# Design review: a minibinder against a DUF3087 protein

This site asks a small binder to cover greasy helices while also meeting the charges and exposed backbone of nearby strands and loops. The target was a DUF3087 domain-containing protein from Gammaproteobacteria, and the binder had 63 residues, forming two helices joined by a loop.

Target sequence: MKPKSRKSADGTFYIYKDMGMFRATGFVIGLICIAQLAFSYDKADFDLFAWACVSTLCWHLLFLKSRLSVPANDSVLEFKASSLYRIRAVRYQLKDITSVIATRHPIKKEFFQYHVEFENLARVTLGYSRAHKNVRNIAKELAEHIDKPFVDDIKNFFD

Starting binder: SHLFDKLIKALAKIFAQAVKDFKLGMKINAEETKGKEPLSEDQQFFPFQDAMGIAMYEHAKSA

All structures were predicted, and every binding outcome was computed from them rather than measured. Each round edited the reference, meaning the best binder so far.

## Round 1: D50S

Carrying D50S, the binder formed a far weaker predicted interaction than the reference. Asp50, on binder helix 2, had made a salt bridge with target Lys17 and a hydrogen bond to the backbone of target Tyr128. The variant could not be placed reliably, plausibly because serine lacks aspartate's charge and reach.

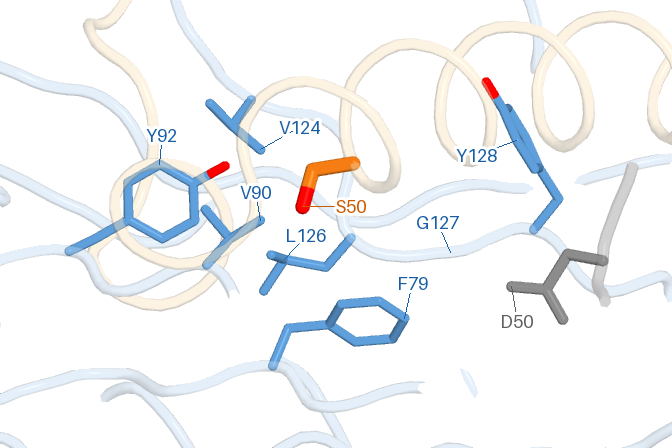
D50S laid onto the earlier pose, with the old side chain gray, the new one orange, and target residues including Gly127 and Tyr128 blue. Here and below, any dashes link polar atoms that lie close in one sampled model; the description keeps to bonds found in a majority of the models.

## Round 2: D42I/F48L

D42I/F48L was a large downgrade to predicted binding. On binder helix 2, Asp42 had grazed target Arg88 and Val90, while Phe48 had rested against target Leu64. No dependable complex emerged, and losing the charge could not be separated from losing the ring.

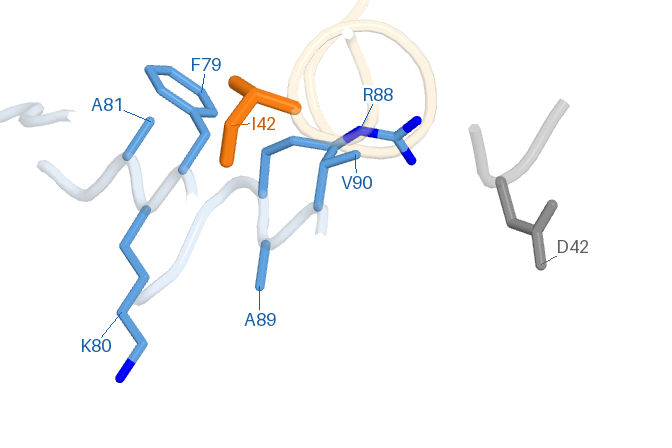
D42I overlaid on the earlier pose, near target Arg88 and Val90.

## Round 3: I28V/T33N

With I28V/T33N, modelled binding rose. In the binder's loop, Thr33 had leaned on target Arg123; Asn33 hydrogen-bonded to that residue's backbone and touched target Ala122, suggesting that an amide suits this exposed stretch. On binder helix 1, the smaller Val28 kept target Pro106 but lost Ile107. Both edits were carried forward.

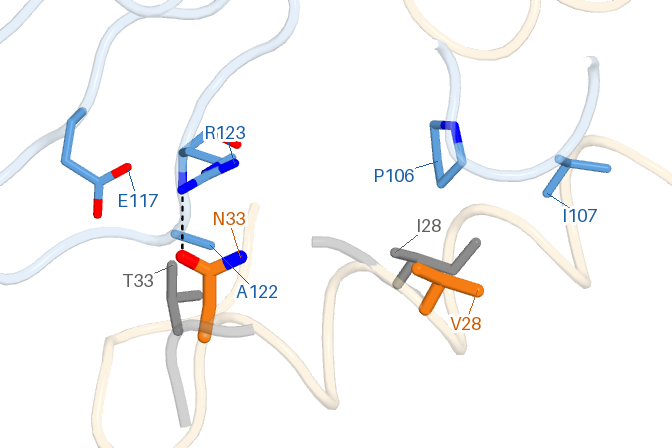
I28V and T33N beside target Pro106, Ile107, Ala122 and Arg123.

## Round 4: S1D/L24Y

The binder carrying S1D/L24Y roughly matched the reference in predicted strength. Its first residue traded a hydrogen bond with target Gln36 for a faint touch on Ser40. Binder Tyr24 met target Ile107 as leucine had, apparently gaining little from the ring. Neither edit was kept.

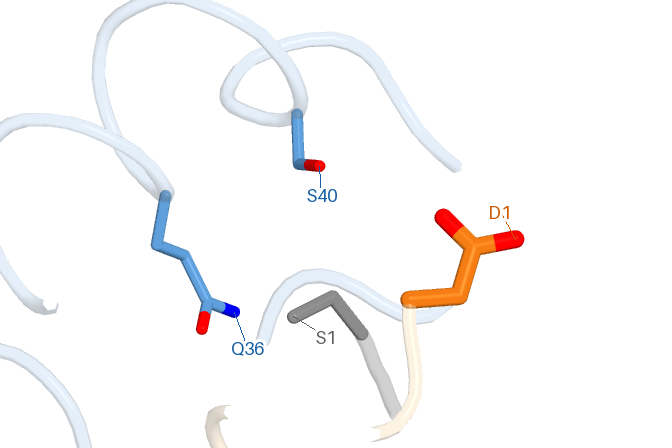
S1D near target Gln36 and Ser40.

## Round 5: N33F/I54L

N33F/I54L amounted to a severe downgrade in computed binding, leaving the binder's position uncertain. Phenylalanine cannot reproduce binder Asn33's side-chain hydrogen bond to target Arg123. Leucine also changed the branching at binder position 54, which had fitted against target Lys108, Phe111 and Tyr128. Either edit could have been responsible.

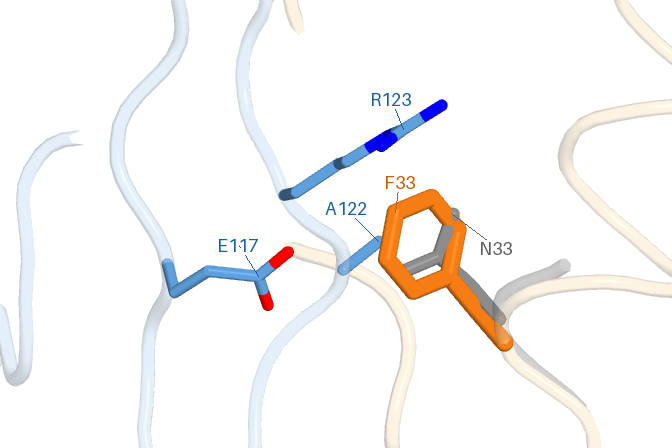
N33F beside target Glu117, Ala122 and Arg123.

## Round 6: E37D/D50Q

E37D/D50Q was tried, and modelled binding dropped sharply, with no trustworthy placement. Binder Glu37 had paired backbone to backbone with target Asn120 and Ala122, which aspartate could in principle still do. Binder Gln50 lacked the charge for the salt bridge to target Lys17, a plausible cost that this pair did not isolate.

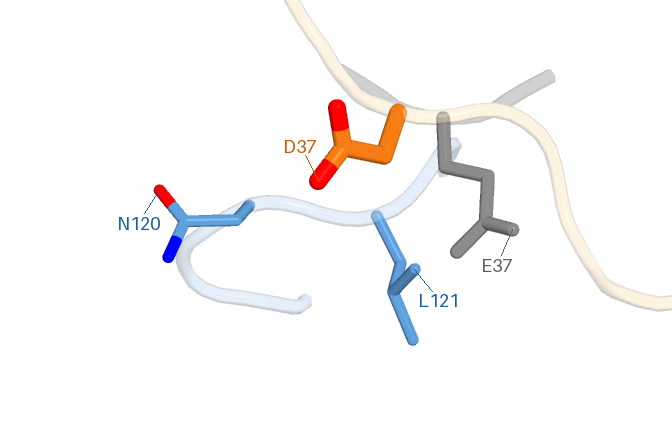
E37D next to target Asn120 and Leu121.

## Round 7: V28I

Carrying V28I, the binder formed a stronger predicted interaction and became the reference. The restored isoleucine contacted target Ile107 in place of Pro106, perhaps a better hydrophobic fit, and binder Asn29 gained a hydrogen bond to the backbone of target Arg123. Only T33N now differed from the start, so the net gain belonged to that edit.

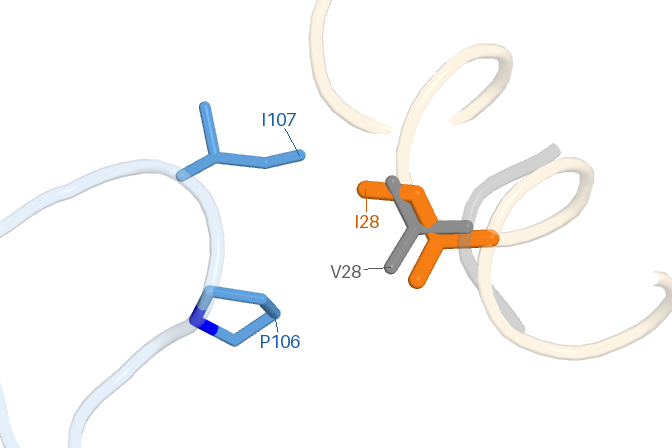
V28I beside target Pro106 and Ile107.

## Round 8: S1P/I28Q

S1P/I28Q was a major downgrade to expected binding. Binder Pro1 lost serine's backbone hydrogen bond to target Gln36. Binder Gln28 still reached target Ile107, but set a polar amide against hydrocarbon. The salt bridge from binder Glu32 to target Arg123 also disappeared, and any of these changes may have contributed.

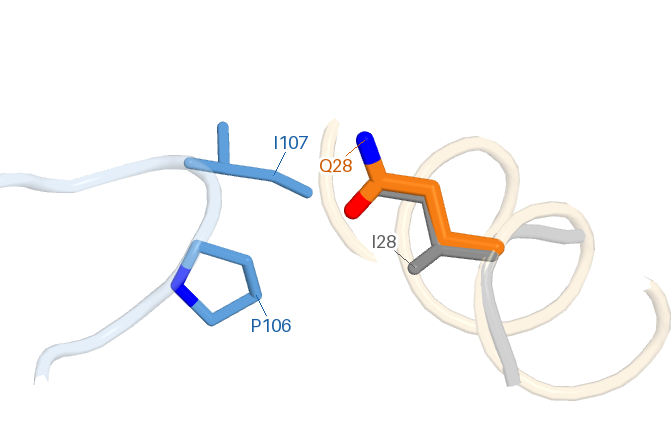
I28Q beside target Pro106 and Ile107.

## Round 9: K36N/E37P

With K36N/E37P, computed binding fell steeply, and the complex was poorly defined. Binder Lys36 had formed a salt bridge with target Glu117 and a hydrogen bond to the backbone of Phe118. Asparagine is shorter and uncharged, while proline at binder position 37 lacks a backbone NH, so both could have disrupted the pairing of the loops.

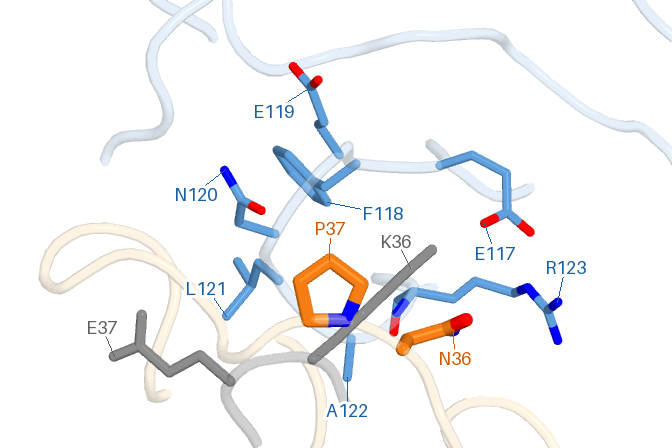
K36N/E37P overlaid on the earlier pose, along target Glu117 through Arg123.

## Round 10: A60W

Carrying A60W, the binder about equalled the reference in predicted binding. Ala60, near the end of binder helix 2, had only brushed target Met21. Tryptophan covered target Met21, Thr25 and Val28 and hydrogen-bonded to Thr25. Why the added contact brought no benefit was unclear, and the edit was not kept in this round.

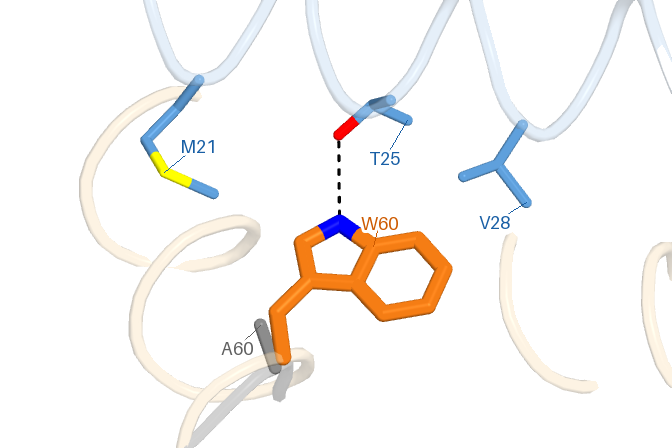
A60W with target Met21, Thr25 and Val28.

## Round 11: F45M/D50S

F45M/D50S proved a large downgrade to modelled binding, with no credible arrangement of the partners. Binder Phe45 had lain against target Ala81, Ile87 and Arg88. Because D50S alone had been very costly in round 1, the effect of replacing the ring with methionine remained unknown.

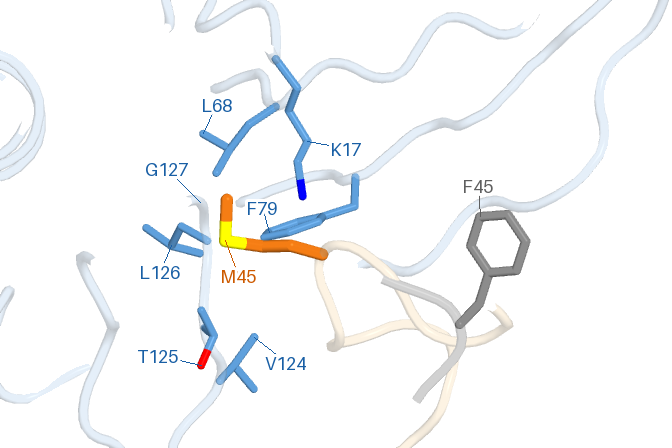
F45M overlaid on the earlier pose, near target Phe79, Val124 and Leu126.

## Round 12: E37I

E37I was tried, and predicted binding dropped heavily. Binder Ile37 retained the backbone hydrogen bonds to target Asn120 and Ala122, but binder Asn29 and Lys36 lost their bonds to target Arg123 and Phe118, respectively. The branched, nonpolar residue may have shifted the loop, and new bonds from helix 2 apparently did not compensate.

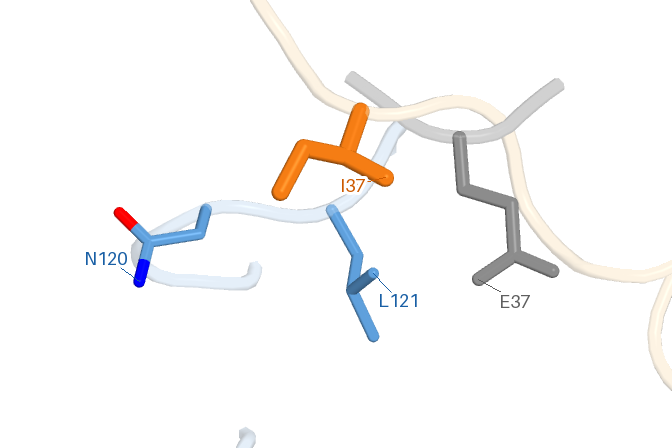
E37I next to target Asn120 and Leu121.

## Round 13: L3M

Carrying L3M, the binder formed a much weaker computed interaction and could not be positioned with confidence. Leu3, on binder helix 1, had sat against target Ile32. That contact did not explain so large a loss from so conservative an edit.

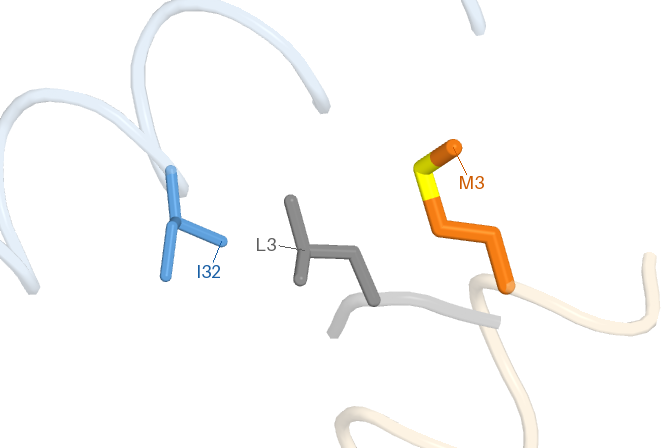
L3M overlaid on the earlier pose, beside target Ile32.

## Round 14: L3D/L39V

L3D/L39V was roughly neutral for predicted binding and was not kept. Binder Asp3 scarcely reached target Ile32. Binder Val39 only skimmed target Ala122 and Arg123, whereas leucine had nestled against Leu121 and Ala122. Close packing by these binder leucines thus seemed dispensable, making round 13 more puzzling.

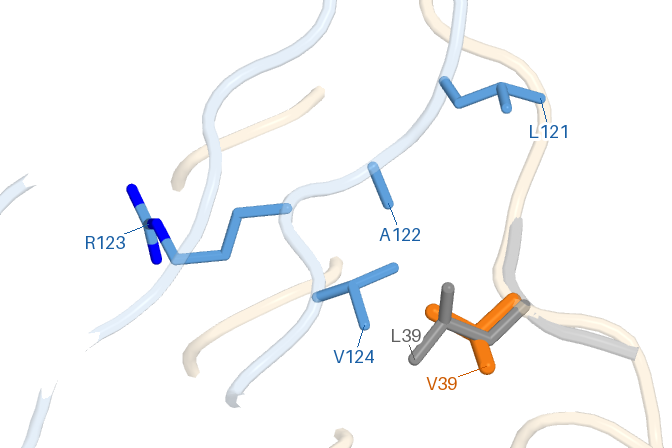
L39V near target Leu121, Ala122 and Arg123.

## Round 15: F4W/M52P

With F4W/M52P, modelled binding fell far below the reference. Binder Trp4 kept phenylalanine's contacts with target Gln36, Ala50 and Val54 and added Cys33 and Trp51. Binder Pro52 lost methionine's contact with target Phe22. Proline may have distorted helix 2, although neither edit was tested alone.

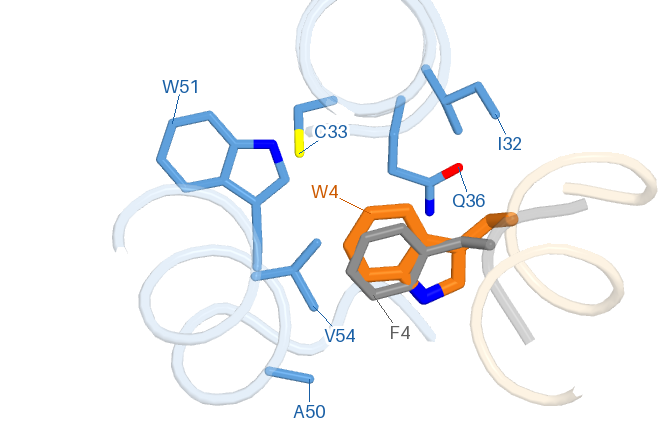
F4W among target Cys33, Gln36, Ala50, Trp51 and Val54.

## Round 16: L39N

The binder carrying L39N was predicted to bind far more weakly, with no settled placement. Its Leu39 had contacted target Leu121 and Ala122. Since valine had been tolerated alongside L3D, asparagine's polarity seemed a likelier problem than the loss of leucine's particular shape.

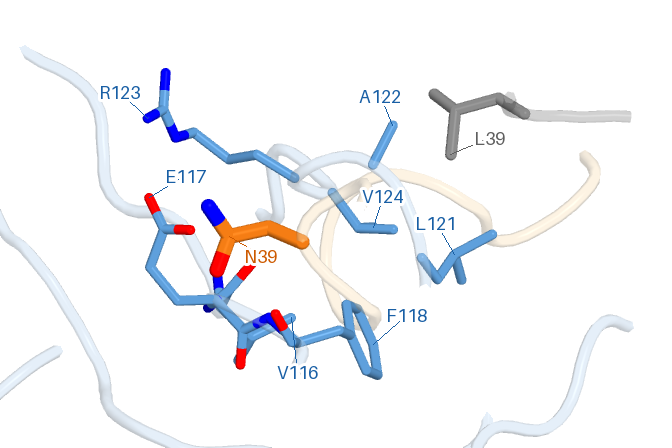
L39N overlaid on the earlier pose, near target Leu121, Ala122 and Val124.

## Round 17: P47D/A60W

P47D/A60W was an upgrade to predicted binding, and both edits were kept. Binder Asp47 lightly touched target Thr125, where proline had made no lasting contact, and binder Trp60 again engaged target Thr25 and Val28. Binder Asp42 gained contact with target Val90, and binder Gln43 with target Phe79 and Tyr92. Since A60W alone had been neutral, P47D appeared to make the difference, perhaps by reseating the start of helix 2. Whether it needed Trp60 was untested.

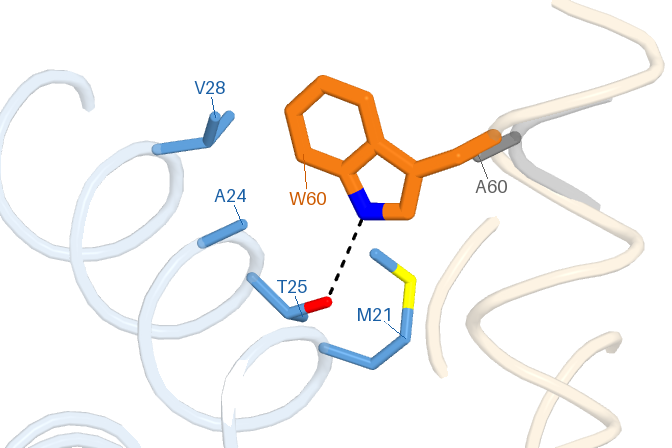
A60W with target Met21, Ala24, Thr25 and Val28.

## The resulting design

The best design carried T33N/P47D/A60W and far exceeded the start in predicted binding, with a confidently modelled interface.

Final binder: SHLFDKLIKALAKIFAQAVKDFKLGMKINAEENKGKEPLSEDQQFFDFQDAMGIAMYEHWKSA

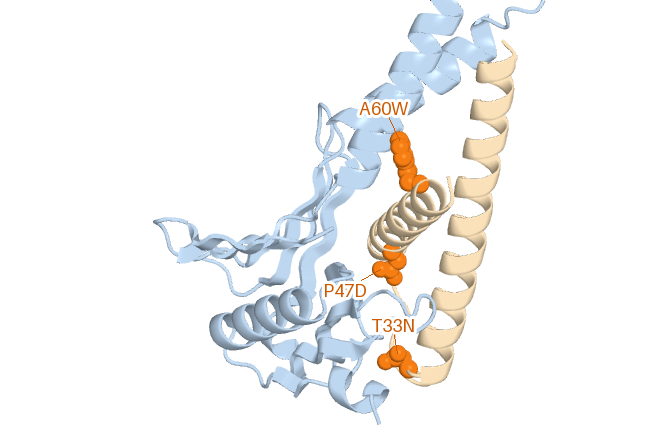
The final complex, with the target pale blue, the binder pale orange, and side chains that differ from the start as orange spheres.

## What this target wants

The predictions favored a binder loop that hydrogen-bonds to the target's backbone, with an amide at position 33, lysine at 36 and glutamate at 37. They also favored the binder's Asp50 opposite target Lys17, isoleucine at 28 against target Ile107, a nonpolar residue at 39, and Asp47 together with Trp60. Binder Phe4, Leu7, Leu11 and Met56 supplied hydrophobic cover for the target's helices, though their individual importance was not established.

The single edits predicted to weaken binding were D50S, E37I, L39N and, unexpectedly, L3M. Every variant that introduced proline also fared badly, always with a second edit present. Larger aromatics at binder positions 4, 24 and 60 showed no benefit of their own, so the predictions favored preserving the loop's hydrogen bonds and the charge pairs over simply adding bulk.